# Fitting a nanobody to barstar

The nanobody covers a patch of barstar, the barnase inhibitor, here from Deinococcus humi. Barstar's helices present the aromatic rings of F45 and Y91 among the acids D46, D50 and D87, and a neighboring loop adds Q94, L96 and W102. None of these binders has been made or assayed, so structures and outcomes alike are computed.

Target sequence: MTARDKHLRFDLDARVMTTEKEFHSEIAGKMSFPSSYGGGMNALFDVLTDLAWFDFDSLEVNIQNSIFLLVDEPPELRRTLQEVLNDVSQYWSQPLELGEAWDHPAIEFKVTYAAYQLDLL

Starting nanobody: QVQLQESGGGLVQPGGSLRLSCAASGSTYGILRMGWYRQVPGKERELVATISGLGAAEFADSARGRFTISRGNAKNTVYLQMNNLKPEDTAVYYCWSLTLSGGLEITWGQGTQVTVSS

The predicted pose of the binder on its target:
Amino acid sequence: MTARDKHLRFDLDARVMTTEKEFHSEIAGKMSFPSSYGGGMNALFDVLTDLAWFDFDSLEVNIQNSIFLLVDEPPELRRTLQEVLNDVSQYWSQPLELGEAWDHPAIEFKVTYAAYQLDLL
Amino acid sequence: QVQLQESGGGLVQPGGSLRLSCAASGSTYGILRMGWYRQVPGKERELVATISGLGAAEFADSARGRFTISRGNAKNTVYLQMNNLKPEDTAVYYCWSLTLSGGLEITWGQGTQVTVSS
Repeated sequence: MTARDKHLRFDLDARVMTTEKEFHSEIAGKMSFPSSYGGGMNALFDVLTDLAWFDFDSLEVNIQNSIFLLVDEPPELRRTLQEVLNDVSQYWSQPLELGEAWDHPAIEFKVTYAAYQLDLL
Repeated sequence: QVQLQESGGGLVQPGGSLRLSCAASGSTYGILRMGWYRQVPGKERELVATISGLGAAEFADSARGRFTISRGNAKNTVYLQMNNLKPEDTAVYYCWSLTLSGGLEITWGQGTQVTVSS
């Protein structure tokens, strides 16, 4: 077995995530969130720090066309989303070794942003 | 820092029920899991039950089938419903949380006494 067999990658297109509601709908669909997921940043944190329906050694969320991400929302919301995603990455990067069924090794959870023009220019 | 406040302990006869509550306050962002451990004097604390942010519950074998754990609407409160209590359930019950706060941190409450006595 190799870690490469268990790498998950999800591509999200920010052109269809210009509002917070659209973001939650798109990521929930792409990453198969539980039907109980109602959206919101706290629920996003809870779901992304669980992911028990997947089996993985590393995970990447790639946000394409990121100049459009939440562009129809106040700028503070984009910053809040980025902070939540950074916290999720931090959670996974630390091993959890409590002797419990929900333990995990350190796992790379990476969020990448592929700006079409703005971030590359 | 998270602060945890337990309530609901007390004296009860064998076969009785108690409901414990734990409220988290302070910097509650990043709470990953909450629950209860218990400690009999002279013994190590042992797991009773925990519940995740998504509502996934875990129980010690001694609690399974008799106890249930749930979260309140704000997810900063957890409840332990203890049914069919036995003298061996007598202990101090400590609320417990796992929180992401720069690193993974464990926080304990002050404890609430549960006494099951005939």

Numbering is sequential along each chain and follows no antibody scheme. Each step mutates the template, meaning the best design so far. Mutated residues always belong to the nanobody, and the partners they touch belong to barstar.

## CDR1 and the neighboring loops

Step 1 combines L32W and R33F in CDR1. L32 rests against barstar's F45, T49 and Y91, and R33 against W102. The variant is a drop, predicted to bind far worse. It has no reliable placement on barstar, so the contacts cannot tell us which mutation is responsible.

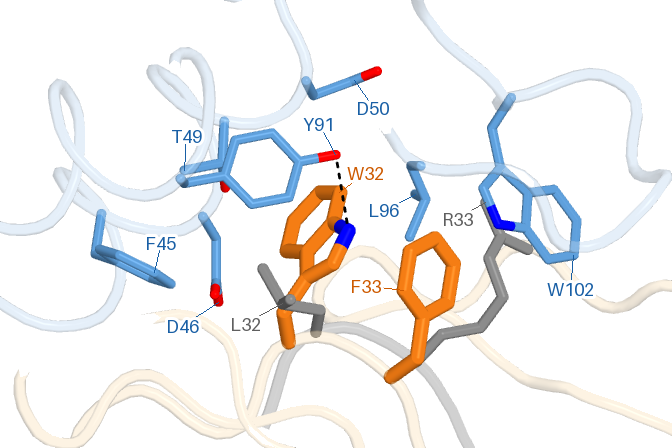
L32W and R33F near barstar's F45, Y91 and W102, with old side chains in gray, new ones in orange and target residues in blue. Here and below, any dashes link polar atoms that lie close in one sampled model; only those that persist from model to model count as bonds in the text.

Step 2 is G30R, at a CDR1 glycine that only grazes F45. This is probably a better binder, the prediction says, and it becomes the template. R30 lies against F45, hydrogen-bonds to N42 and forms a salt bridge with D87. Arginine likely suits this spot because its long stem can cover the ring while its charged tip reaches the acid.

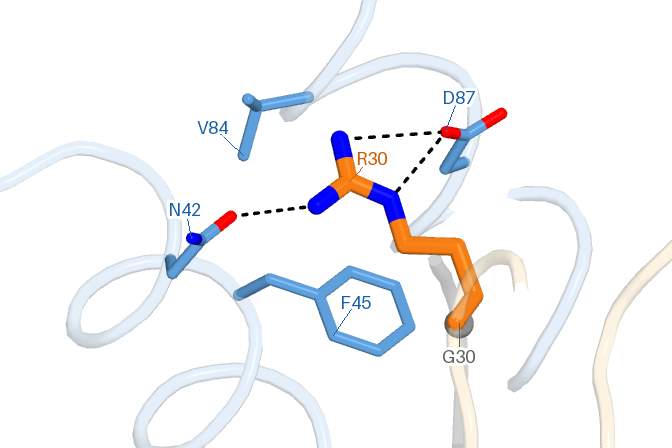
G30R with barstar's N42, F45, V84 and D87.

Step 3 makes Y29H, E58D and G103R, one in each CDR. Y29 hydrogen-bonds to D87, E58 touches W102, and G103 brushes Q90 and Q94. By the model's reckoning the variant is a stronger binder, so all three carry forward. H29 has no steady partner, D58 stays on W102, and R103 hardly reaches Q94. The nanobody's G102 gains a backbone hydrogen bond to Q94, while its R30 loses the bond to N42 and its L100 leaves Q90. These contacts do not clearly explain the gain.

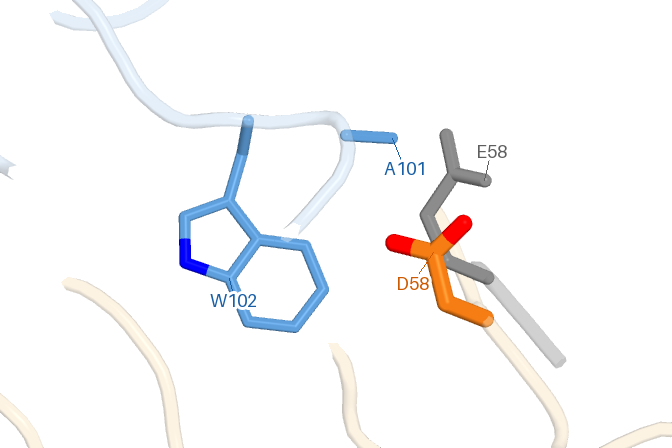
E58D beside barstar's A101 and W102.

Step 4 tries L32H, replacing the leucine that touches F45, T49 and Y91. It is expected to weaken the complex greatly, and the template stands. H32 hydrogen-bonds to T49 and Y91 but leaves F45, and the nanobody's G102 loses its bond to Q90. New polar bonds seem to be poor compensation for nonpolar contact here.

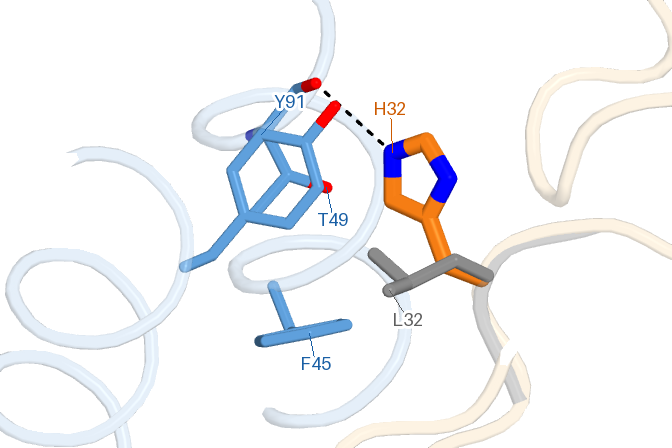
L32H among barstar's F45, T49 and Y91.

Step 5 tries L32I against the same three partners. It yields a binder predicted to grip about as firmly as the template, which keeps its leucine. I32 retains all three contacts, as one might expect from an equally large, equally greasy side chain.

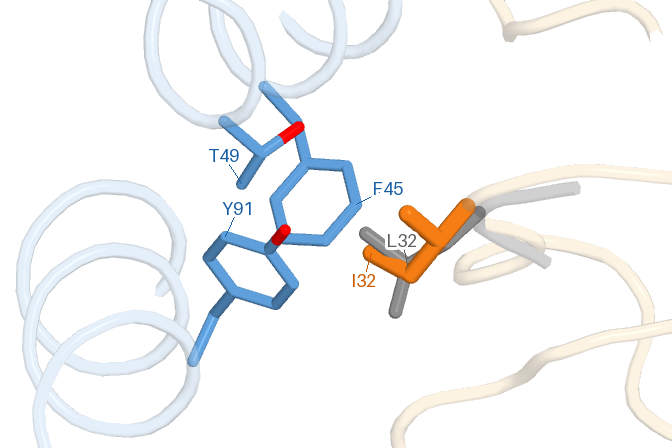
L32I among barstar's F45, T49 and Y91.

## Around barstar's D46, D50 and the W102 loop

Step 6 joins R33A with T50N and G53L in CDR2. R33 and T50 both lean on W102, and G53 skims D46. This one is dropped, with much worse predicted binding. The model cannot settle on a bound arrangement. Lost cover for W102 or crowding at position 53 could each contribute.

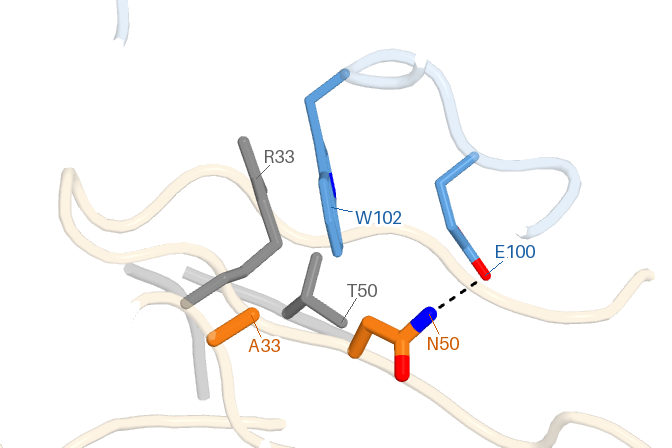
T50N and R33A near barstar's E100 and W102.

Step 7 pairs L32I with G53F, changing the leucine on F45, T49 and Y91 and the glycine beside D46. The calculation marks it as probably a far worse binder, and it is set aside. F53 presses on A43 and D46, while I32 loses T49. Since L32I alone is about neutral, G53F is the likely cause, perhaps because there is too little room for a ring.

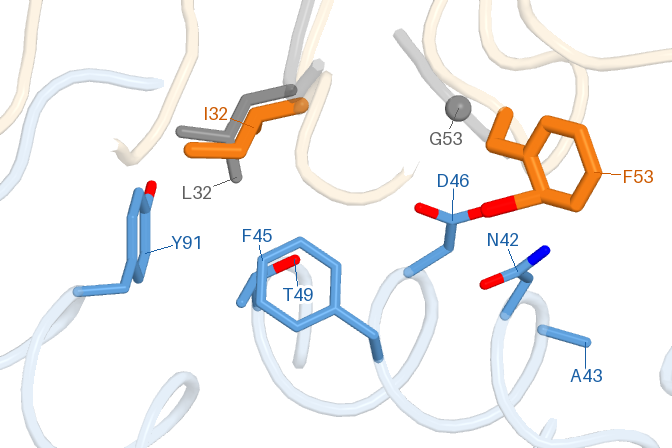
L32I and G53F with barstar's A43, F45, D46, T49 and Y91.

Step 8 makes L54V in CDR2 and L104A in CDR3. L54 touches D46, V47 and D50, while L104 lies on Y91 and Q94 and makes a backbone hydrogen bond to Q94. The model rates the variant about as good a binder as the template, which is retained. V54 keeps the same partners, A104 only brushes Q94 and L96, and the nanobody's L98 picks up barstar's L98. That new contact may offset the loss at 104.

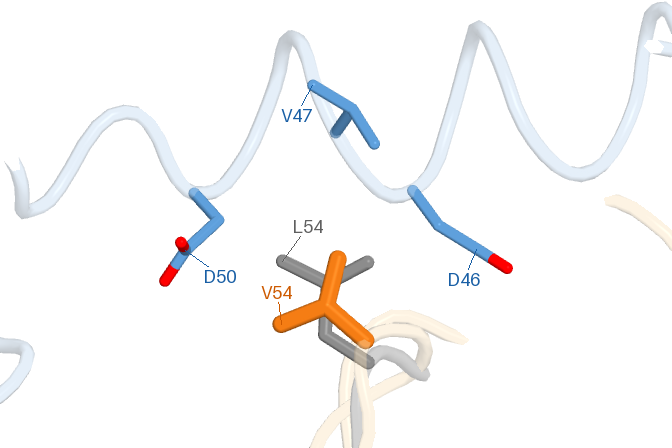
L54V against barstar's D46, V47 and D50.

Step 9 combines L54R, at that same CDR2 leucine, with I106V, at a CDR3 residue touching barstar's L98. The pair is expected to leave the complex about as stable as before and is not adopted. R54 forms a salt bridge with D50 and touches D46 and W53, while V106 keeps its partner. The salt bridge may only repay the cost of shedding water and leaving V47.

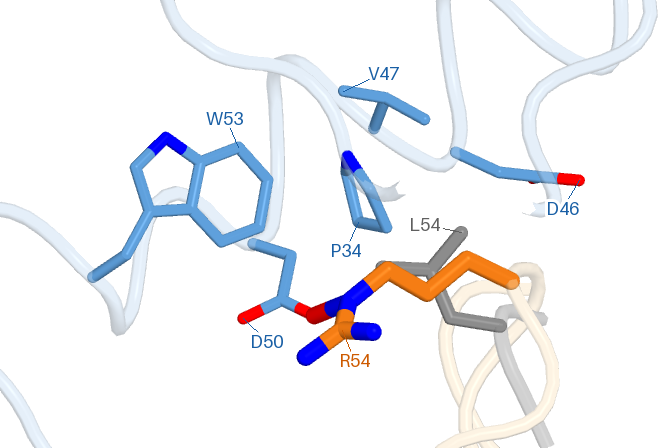
L54R with barstar's D46, V47, D50 and W53.

Step 10 makes R33M and, in CDR3, L98Y. The old side chains rest on barstar's W102 and L96, respectively. The resulting binder is predicted to grip far less firmly and is discarded. No trustworthy complex emerges, and the two effects cannot be separated.

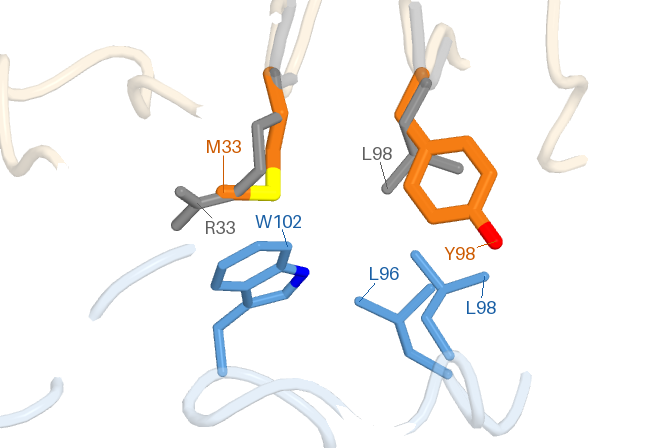
L98Y and R33M near barstar's L96, L98 and W102.

## CDR1 and CDR2 across the helices

Step 11 brings L32P and S52N. L32 sits on F45, T49 and Y91, whereas S52 in CDR2 has no lasting contact. The variant is a keeper, predicted to bind better, and becomes the template. P32 holds both aromatic rings, and N52 hydrogen-bonds to D50. The nanobody's H29 and R30 now bond to D87 and N42, respectively, though its L54 leaves D46 and its G102 loses the bond to Q90. Proline may steady CDR1 and asparagine may add an anchor, but neither is tested alone.

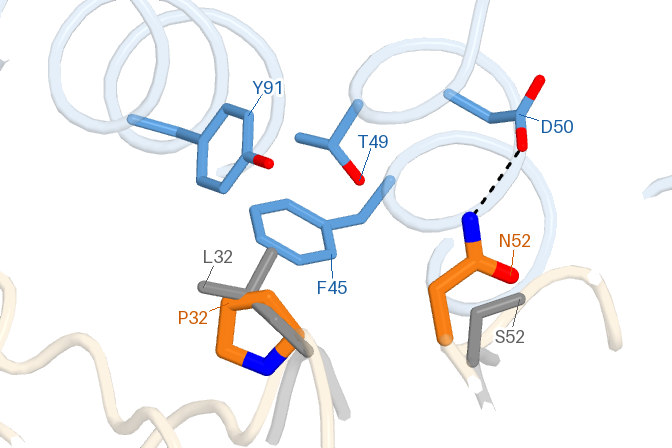
L32P and S52N with barstar's F45, T49, D50 and Y91.

Step 12 tries P32E and R33V, replacing the proline on F45 and Y91 and the arginine on W102. On the computed evidence it is probably a far worse binder, so neither stays. Its position on barstar is uncertain. Adding an acid and removing a base plausibly works against binding to such an acidic surface.

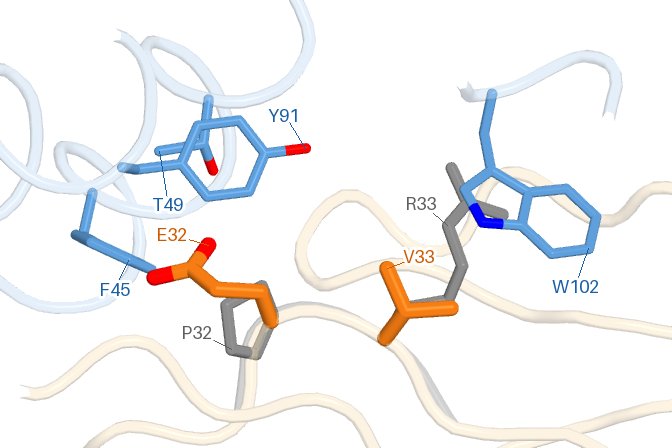
P32E and R33V, laid onto the earlier design's pose, near barstar's F45, Y91 and W102.

Step 13 makes L54F, D58E and I106L. In this template L54 touches V47, D50 and W53, D58 touches W102, and I106 touches barstar's L98. By the model's reckoning this is a weaker binder, and the template holds. F54 spreads over P34, D46, V47 and D50, but E58 and L106 make only glancing contacts. Looser packing along the W102 loop may be the cost.

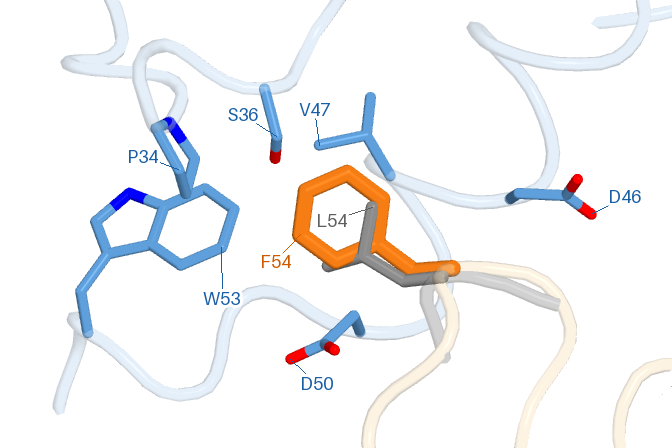
L54F with barstar's P34, D46, V47, D50 and W53.

Step 14 combines R33E and G53N, at the arginine on W102 and the glycine skimming D46. The mutations are expected to weaken the complex severely and are left behind. No convincing binding mode is found, though charge repulsion and crowding are both reasonable guesses.

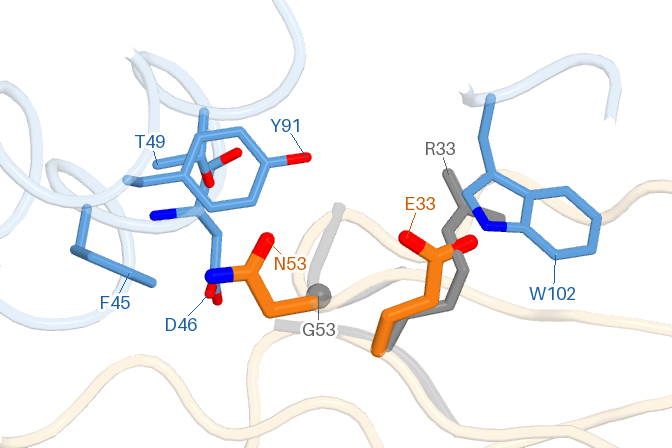
R33E and G53N, laid onto the earlier design's pose, near barstar's D46 and W102.

## CDR3 along barstar's Y91 to L96

Step 15 pairs G53S, beside D46, with L104W. L104 lies on Y91, Q94 and L96, with its backbone bonded to Q94. This yields a binder whose modelled grip is much less firm, and it goes no further. Without a dependable bound structure, either enlarged side chain could be responsible.

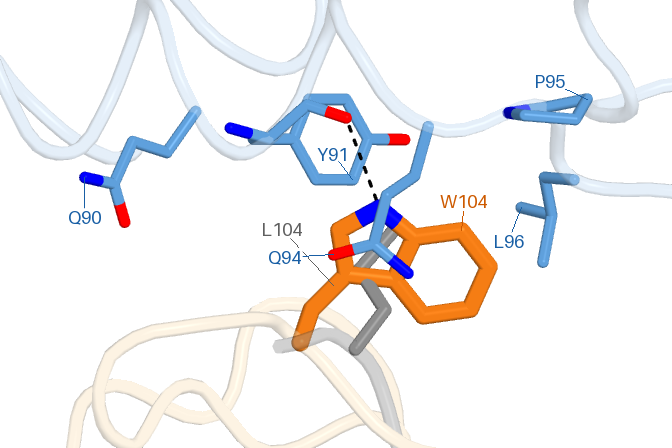
L104W near barstar's Y91, Q94 and L96.

Step 16 makes R30K, L100Y and R103K. R30 engages N42, F45 and D87, L100 rests on F45, D87 and Y91, and R103 just grazes Q94. The variant is a drop, computed to bind far worse. K30 keeps only F45, Y100 hydrogen-bonds to D87 but trades Y91 for Q90, and K103 remains marginal. The nanobody's H29 also loses its bond to D87, and its P32 leaves F45. The lost salt bridge and disturbed aromatic packing probably matter, though no mutation is isolated.

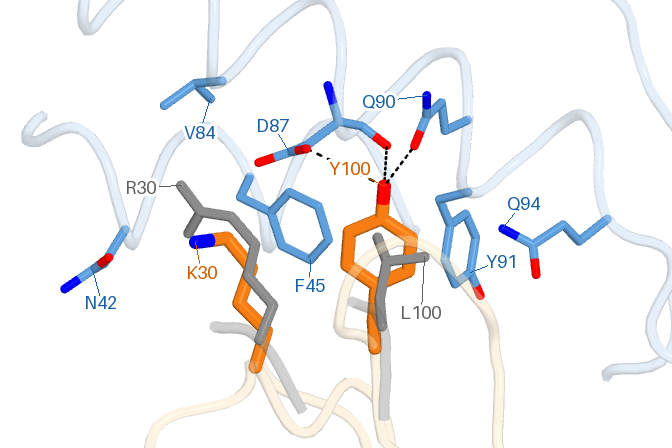
L100Y and R30K with barstar's N42, F45, D87, Q90 and Y91.

Step 17 makes D58K and L98R, at residues touching W102 and L96, respectively. The prediction points to a far worse binder, so the template is unchanged. K58 stays on W102, and R98 keeps L96 while hydrogen-bonding to barstar's H104 and the backbone of Q94 and P95. Despite some new packing elsewhere, the nanobody's L100 leaves Y91, its L104 leaves L96, and its G102 loses the bond to Q94. Accommodating arginine may displace CDR3, although D58K could contribute.

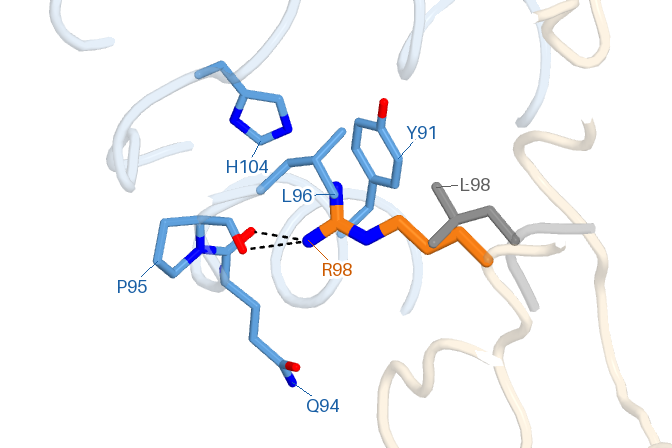
L98R with barstar's Q94, P95, L96 and H104.

## The whole interface

The best design is the template from step 11, carrying Y29H, G30R, L32P, S52N, E58D and G103R. It is predicted to bind far better than the starting nanobody, and its interface is modelled with confidence.

Final nanobody: QVQLQESGGGLVQPGGSLRLSCAASGSTHRIPRMGWYRQVPGKERELVATINGLGAADFADSARGRFTISRGNAKNTVYLQMNNLKPEDTAVYYCWSLTLSGRLEITWGQGTQVTVSS

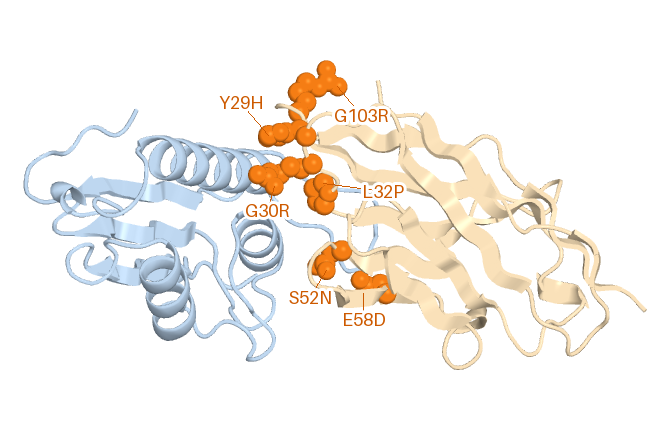
The final complex, with barstar in pale blue, the nanobody in pale orange and side chains that differ from the start as orange spheres.

The predictions favor compact, nonpolar cover for barstar's F45 and Y91: leucine, isoleucine or proline at nanobody position 32, alongside L100. Around that core they favor polar partners for barstar's acids. The nanobody's R30, facing D87, is the one gain shown in isolation. The best design also sets H29 against D87, N52 against D50 and framework K75 against D46.

Along barstar's loop, the favored design surrounds W102 with nanobody residues R33, L47, T50, D58 and W96, and keeps aliphatic side chains at CDR3 positions 98, 104 and 106. Positions 54, 104 and 106 tolerate some substitutions in the combinations tried.

The predictions argue for keeping the nanobody's R33 and G53, since every variant that changes either fares far worse, although always with other mutations present. They also argue against histidine at 32, and more generally against gaining hydrogen bonds at the expense of packing on barstar's F45 and Y91.